The target is Xyl1, an NAD(P)H-dependent D-xylose reductase from Sordariomycetes: MNGQGTVKPANVPIRETWEALEEVVEQGIAKSIGVSNFQAQSLYDVQRYARRPISSLQIEHHPYLVQPDLIAMAQENDIAVTAYSSFGPQSFKELPGIFSKRAHGAEPLLESSLIKGVAGKYGKTPAQVLLRWATQRNIVVVPKSNNPSRLAQNLDVVSFDLSQEEIGSISALDRGLRFNDPGFYLPNFPLRIFA

Our starting point is this 84-residue minibinder: GLIRIAIYRDEDGELSVASVEDGEFDFPGVDPASIRPVISLDRDEGTLWFQLNPDVEFTREIHKKAVQVLRDLIKELKAEDDDN

Folding the sequences together gives this model.
């Protein structure tokens, strides 16, 4: 029953899509190309044949899923990193039940005593601390899903500095917990794109 | 403006492709949760985004359709520039 009741991998190499995007840039319609949800191997693969640089990488990034080696690889190669779902479980709790199950099983980052303690020290909210943790490490943040602007809005997240010890403590919450993983919430999904 | 090209499932459950400029994907009979952006063009920044969508079946034919929609859109944008 191929292709009728089971999710199938795409038979289009990343290279074919990438080359089409390069045509858009070559025609002067776009200046740069970013990618979303790529892992390091895919970034290295694209770099082997790309005529245009990968300008940016957008990934899930929050204290439960820090991805430090991926971020280091990207930033060392002049690939800007943009974080989505900066509040971890909170960003996924409003989705339908099967898609949000993992988020409901995790302690909310906004309620974390560590995060709240840091927030209290600076007179800020837990949300501001989570966003500052990212921006202080040169990671761009995206406003919550109901704001499509590429700029962080509604929160003052550059008026205070976390200490390196505080950044380290927040990063130590890392447990590799990815909420945007279709292999967890979609039956018959054969792709393990985050392995 | 922001132009977005997305894959979605139509009323018959078939995968299809559409584009939108500065708006919402609002198609009669389409479940909004099934809509998946794959390519975006931010015309103000000049940034083109390619999004890997792990929760959508992405066949060769749908990919070709998405790229073709992008190519057709580019032709229209260039024609607007040539009109002075």
């Amino acid at each position: 029953m191929n292709g009728q009741g089971t999710v199938k991998p795409a038979n289009v190499p990343i290279r074919e899509t990438w080359e089409a995007l390069e045509e858009v840039v070559e025609q002067g319609i776009a200046k740069s190309i970013g990618v979303s949800n790529f892992q390091a191997q895919s970034l290295y693969d694209v770099q082997r044949y790309a005529r245009r640089p990968i300008s940016s990488l957008q990934i899930e990034h929050h204290p439960y899923l820090v991805q430090p080696d991926l971020i280091a690889m990207a930033q060392e190669n002049d690939i800007a990193v943009t974080a989505y779902s900066s509040f971890g479980p909170q960003s996924f709790k409003e989705l339908p039940g099967i898609f949000s199950k993992r988020a409901h099983g995790a302690e909310p980052l906004l309620e974390s005593s560590l995060i709240k303690g840091v927030a209290g020290k600076y007179g800020k909210t837990p949300a501001q601390v989570l966003l500052r943790w990212a921006t202080q490490r040169n990671i761009v943040v995206v406003p919550k899903s109901n704001n499509p602007s590429r700029l962080a809005q509604n929160l003052d997240v550059v008026s205070f500095d976390l200490s390196q010890e505080e950044i380290g403590s927040i990063s130590a919450l890392d447990r590799g917990l990815r909420f945007n993983d279709p292999g967890f919430y979609l039956p018959n999904f054969p792709l393990r794109i985050f392995a | 403006g922001l132009i977005r090209i997305a894959i979605y499932r139509d009323e018959d459950g078939e995968l299809s492709v559409a584009s939108v400029e500065d708006g919402e994907f609002d198609f009669p009979g389409v479940d909004p949760a099934s809509i998946r952006p794959v390519i975006s063009l931010d015309r103000d920044e000049g940034t083109l985004w390619f999004q890997l969508n792990p929760d959508v079946e992405f066949t060769r034919e749908i990919h070709k359709k998405a790229v073709q929609v992008l190519r057709d859109l580019i032709k229209e944008l260039k024609a607007e520039d040539d009109d002075n």

The site on the target includes a strand from Ser32 to Ser36, a helix carrying Thr17, Leu21 and Val24, and nearby loops. The starting binder has no reliable placement there. Every structure and binding effect here is computed, and none has been measured.

## Round 1: positions 50 and 74

Introduced together into this binder, phenylalanine 50 to tyrosine and isoleucine 74 to valine are a large improvement for predicted binding. A defined pose appears. Tyr50, on the binder's fourth strand, rests against target Thr17, Leu21 and Phe38, while its backbone pairs with Gly34 and Ser36. Val74, on the binder's helix, meets target Val24, Gln27 and Ile29. We keep both, unable to divide the credit.

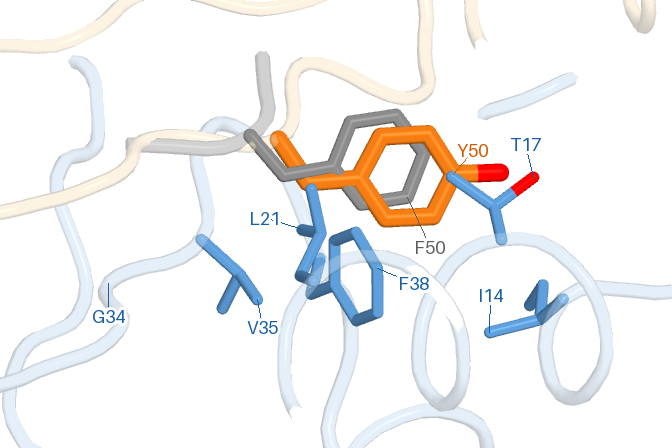
Phenylalanine 50 to tyrosine near target Thr17, Leu21 and Phe38, with the old side chain gray, the new one orange and target residues blue. These views use one predicted model apiece and draw its polar contacts as dashes; the text counts only contacts that most of the models share.

## Round 2: positions 55 and 74

A note on aspartate 55 to asparagine with valine 74 to isoleucine: predicted binding goes down sharply. The pose dissolves, and with it loop residue Asp55's contact with target Phe189. Isoleucine may be too bulky at 74, although the loop mutation could also be responsible.

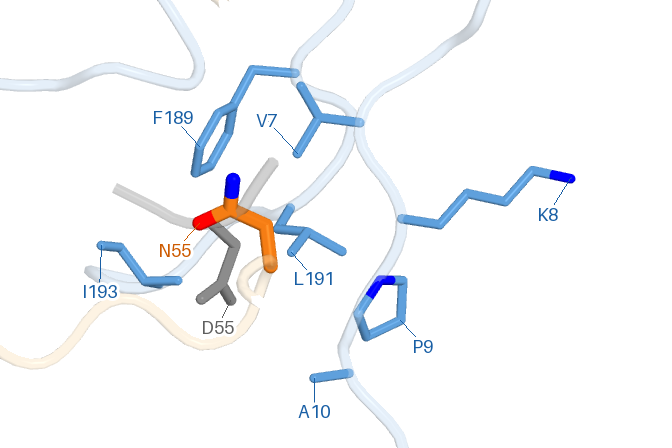
Aspartate 55 to asparagine near target Phe189 and Leu191.

## Round 3: positions 36, 41 and 78

Here's what arginine 36 to glutamine, leucine 41 to tyrosine and lysine 78 to leucine do: they greatly lower predicted affinity. No reliable pose remains. Previously, the binder's Arg36 grazed target Leu186, Leu41 grazed Ile29 and Ala30, and Lys78 leaned on Ile29. Disturbing the surroundings of Ile29 is one possible cause.

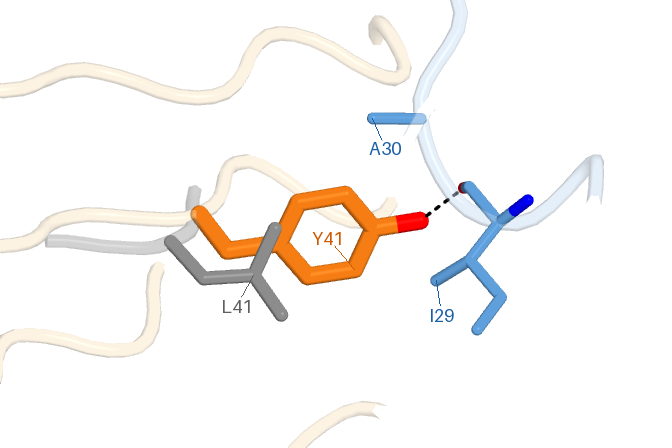
Leucine 41 to tyrosine beside target Ile29 and Ala30.

## Round 4: position 47

Threonine 47 to aspartate is a setback for predicted binding. Either side chain hydrogen-bonds to target Ser32. Further along the strand, binder Leu52 gains a backbone bond to target Ser36 but loses Ile14, and binder Trp49 loses Val35 and Gln58. The cost therefore seems indirect.

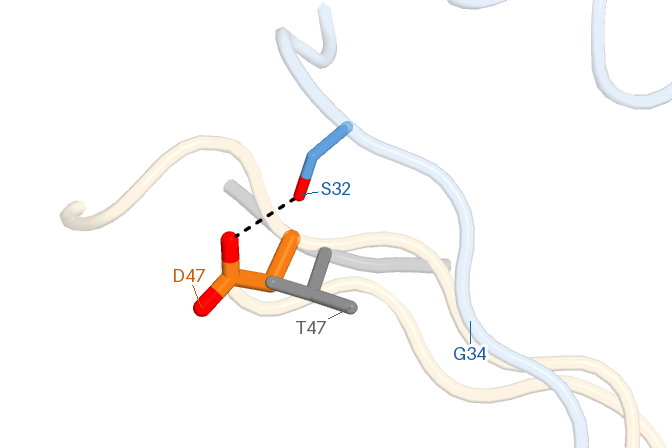
Threonine 47 to aspartate near target Ser32 and Gly34.

## Round 5: position 5

With isoleucine 5 to valine, predicted binding goes down. Neither side chain on this first strand holds a target contact, yet binder Leu52 loses target Ile14. Perhaps removing a methyl group loosens the binder's own packing.

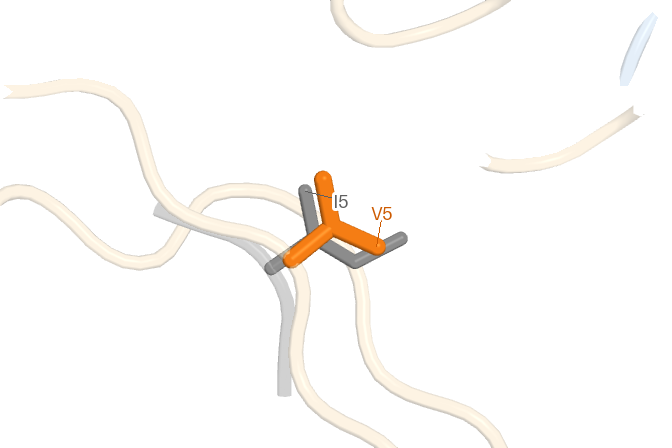
Isoleucine 5 to valine, with no target residue close enough to draw.

## Round 6: positions 25, 50 and 58

Together, phenylalanine 25 to proline, tyrosine 50 to leucine and phenylalanine 58 to tyrosine raise predicted affinity. Leu50 keeps the tyrosine's contacts, so that hydrophobic patch apparently needs no ring. In the binder's loops, position 25 stays off the target and position 58 eases away from target Ala10. Binder Leu52 gains a backbone bond to target Ser36, and Val67 reaches Ala20. All three mutations carry forward, their individual effects unresolved.

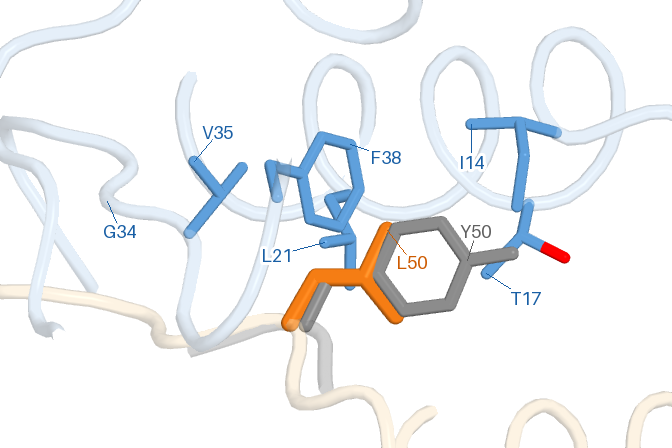
Tyrosine 50 to leucine among target Thr17, Leu21 and Phe38.

## Round 7: position 47

Introduced into this binder, threonine 47 to glutamate is a large improvement for predicted binding. The hydrogen bond to target Ser32 gives way to a salt bridge with Arg192. Glutamate is one carbon longer than aspartate, which plausibly supplies the reach missing in round 4. The pose shifts, trading some packing for new contacts, including binder His63 on target Pro13 and Val67 on Glu16. This becomes the best design so far.

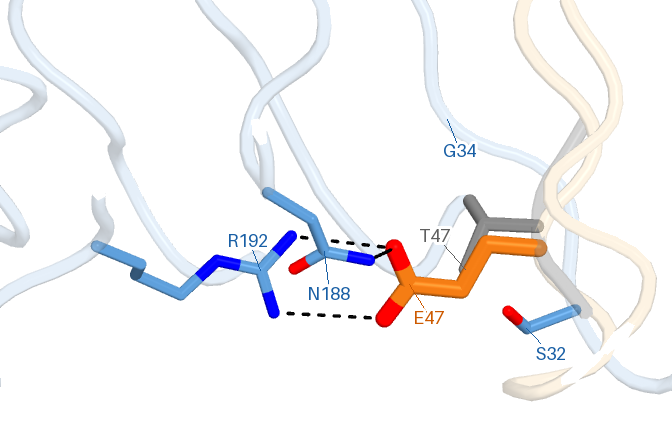
Threonine 47 to glutamate near target Ser32 and Arg192.

## Round 8: positions 36, 38 and 48

A note on arginine 36 to lysine, valine 38 to alanine and leucine 48 to aspartate: predicted binding plunges. The binder no longer settles in place. Its Arg36 and Val38 had no lasting target contacts, whereas Leu48 covered target Leu21 and Val24 and paired with the target's strand. Burying a charge there is the likeliest problem, though it isn't tested alone.

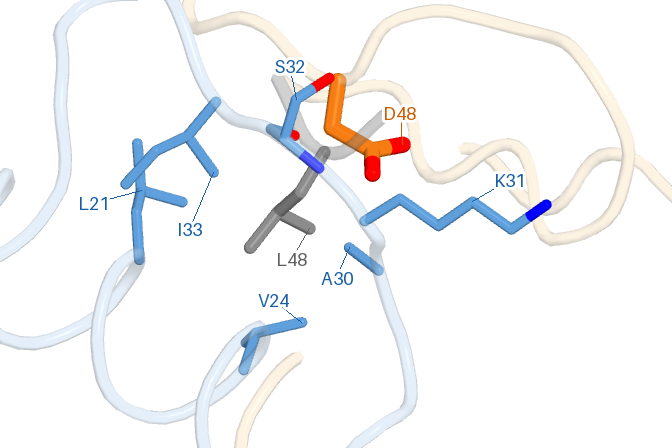
Leucine 48 to aspartate beside target Leu21 and Val24.

## Round 9: position 57

Here's what glutamate 57 to isoleucine does: it sharply lowers predicted affinity. This loop position had no steady partner, and now nestles against target Val7, Phe189, Pro190 and Leu191. But the binder moves, and its Glu47 loses the bridge to target Arg192. The added packing apparently cannot repay what is displaced.

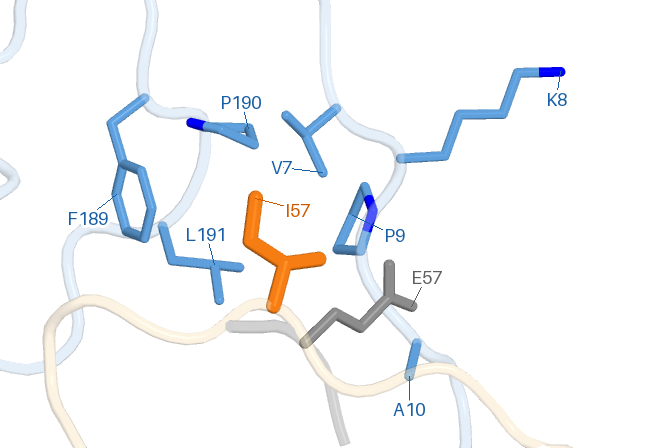
Glutamate 57 to isoleucine near target Val7, Phe189, Pro190 and Leu191.

## Round 10: position 51

Glutamine 51 to alanine is a major setback for predicted binding. Glutamine extended from the fourth strand to target Ser36 and Phe184, while alanine only brushes Ser36. The pose shifts and the salt bridge breaks, suggesting that the longer side chain braces the strand.

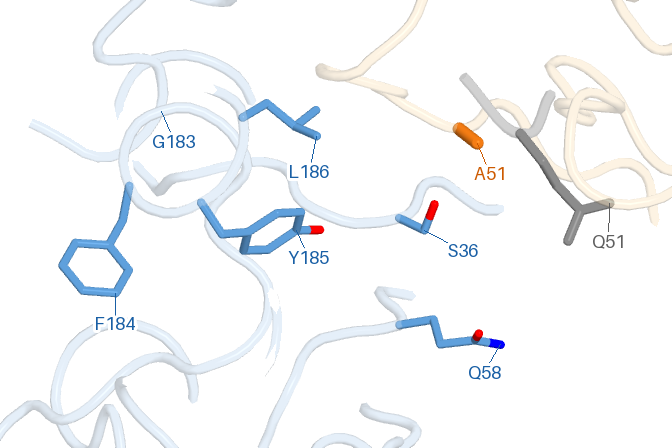
Glutamine 51 to alanine near target Ser36 and Phe184.

## Round 11: position 57

With glutamate 57 to aspartate, predicted binding drops steeply. The previously unengaged position now hydrogen-bonds to the backbone of target Lys8, and again the binder shifts and the salt bridge goes. As with isoleucine, a new attachment here may pull the binder out of position.

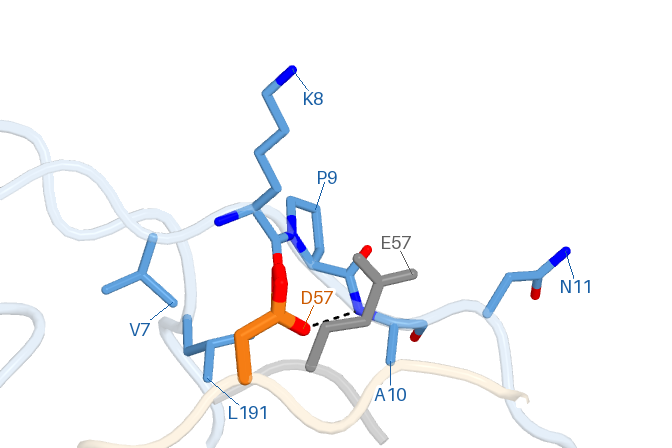
Glutamate 57 to aspartate near target Val7, Lys8 and Pro9.

## Round 12: position 49

Changing tryptophan 49 to phenylalanine greatly lowers predicted affinity. Both rings lie over target Gly34 and Val35, but only tryptophan reaches Ser56 and Gln58. The smaller ring probably underfills this space, and the pose slips, losing the salt bridge.

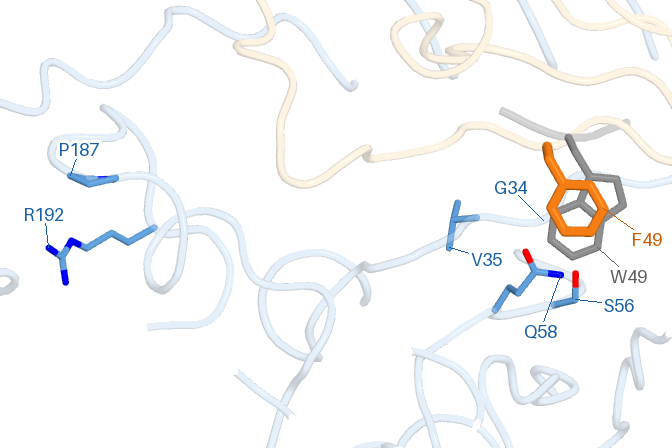
Tryptophan 49 to phenylalanine beside target Gly34, Val35, Ser56 and Gln58.

## Round 13: position 36

Arginine 36 to glutamate is a neutral change for predicted binding. Neither residue on this third strand engages the target, which probably explains why reversing the charge matters so little. We keep arginine.

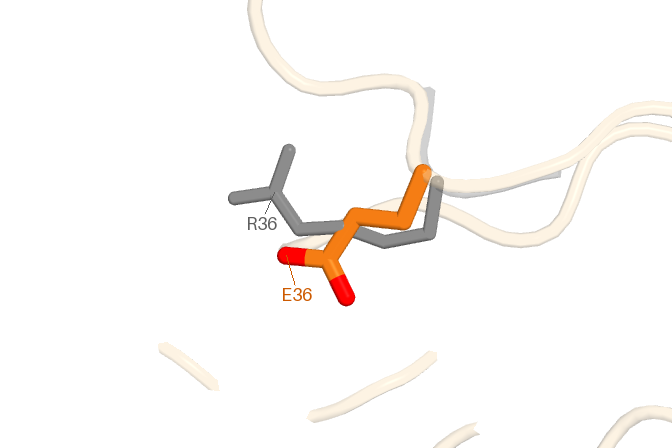
Arginine 36 to glutamate, with no target residue within drawing range.

## Round 14: positions 36 and 60

A note on arginine 36 to tyrosine with arginine 60 to valine: predicted binding stays about where it was. Position 36 remains unengaged. On the binder's helix, Val60 sits against target Pro13, which arginine only skimmed, but the pair brings no evident benefit and is set aside.

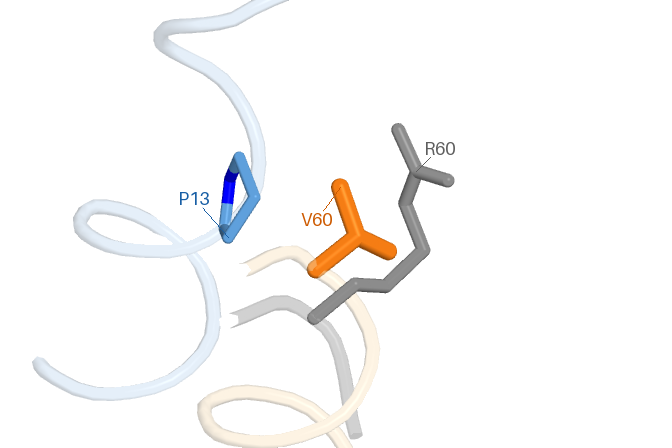
Arginine 60 to valine beside target Pro13.

## Round 15: positions 2, 4 and 52

Here's what leucine 2 to isoleucine, arginine 4 to leucine and leucine 52 to valine do: they lower predicted affinity substantially. Positions 2 and 4, on the first strand, both let go of target Leu186. Val52 retains its contacts with target Ser36, Asn37 and Phe38, yet the pose shifts and the salt bridge disappears. We cannot single out a cause.

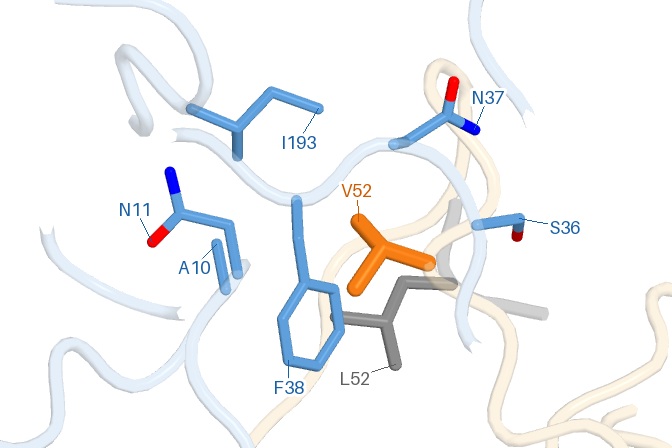
Leucine 52 to valine near target Ser36, Asn37 and Phe38.

## What this target wants

The best design overall comes from round 7, carries Pro25, Glu47, Leu50, Tyr58 and Val74, and is predicted to bind far better than the start: GLIRIAIYRDEDGELSVASVEDGEPDFPGVDPASIRPVISLDRDEGELWLQLNPDVEYTREIHKKAVQVLRDLVKELKAEDDDN

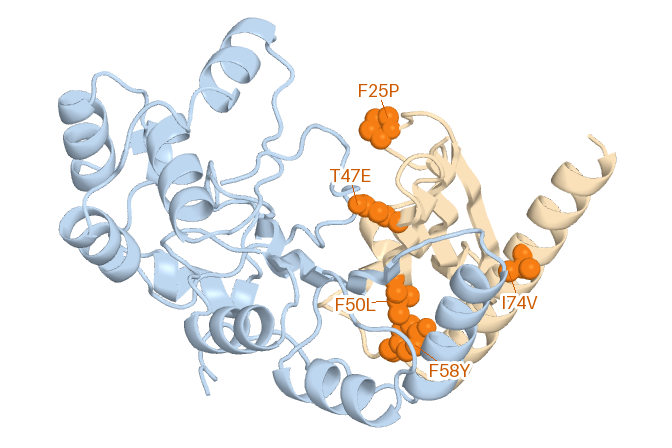
The final complex, with the target pale blue, the binder pale orange and side chains that differ from the start as orange spheres.

The predictions favor a binder strand, residues 46 to 52, that pairs backbone to backbone with target Lys31 through Asn37. On one face, the hydrophobic Leu48 and Leu50 cover target Leu21 and its neighbors. On the other, position 47 needs an acid long enough to reach target Arg192, position 49 a large tryptophan ring, and position 51 a side chain that extends to target Phe184, as glutamine does. Alongside, the binder's helix lays His63, Val67, Leu70 and a compact Val74 against the target's helix.

The predictions argue against shrinking binder positions 5, 47, 49 or 51 and, less certainly, against a charge at 48. Position 36 tolerates variety, while 57 is best left as glutamate. Above all, they disfavor extra contacts that come at the expense of the pose holding binder Glu47 against target Arg192.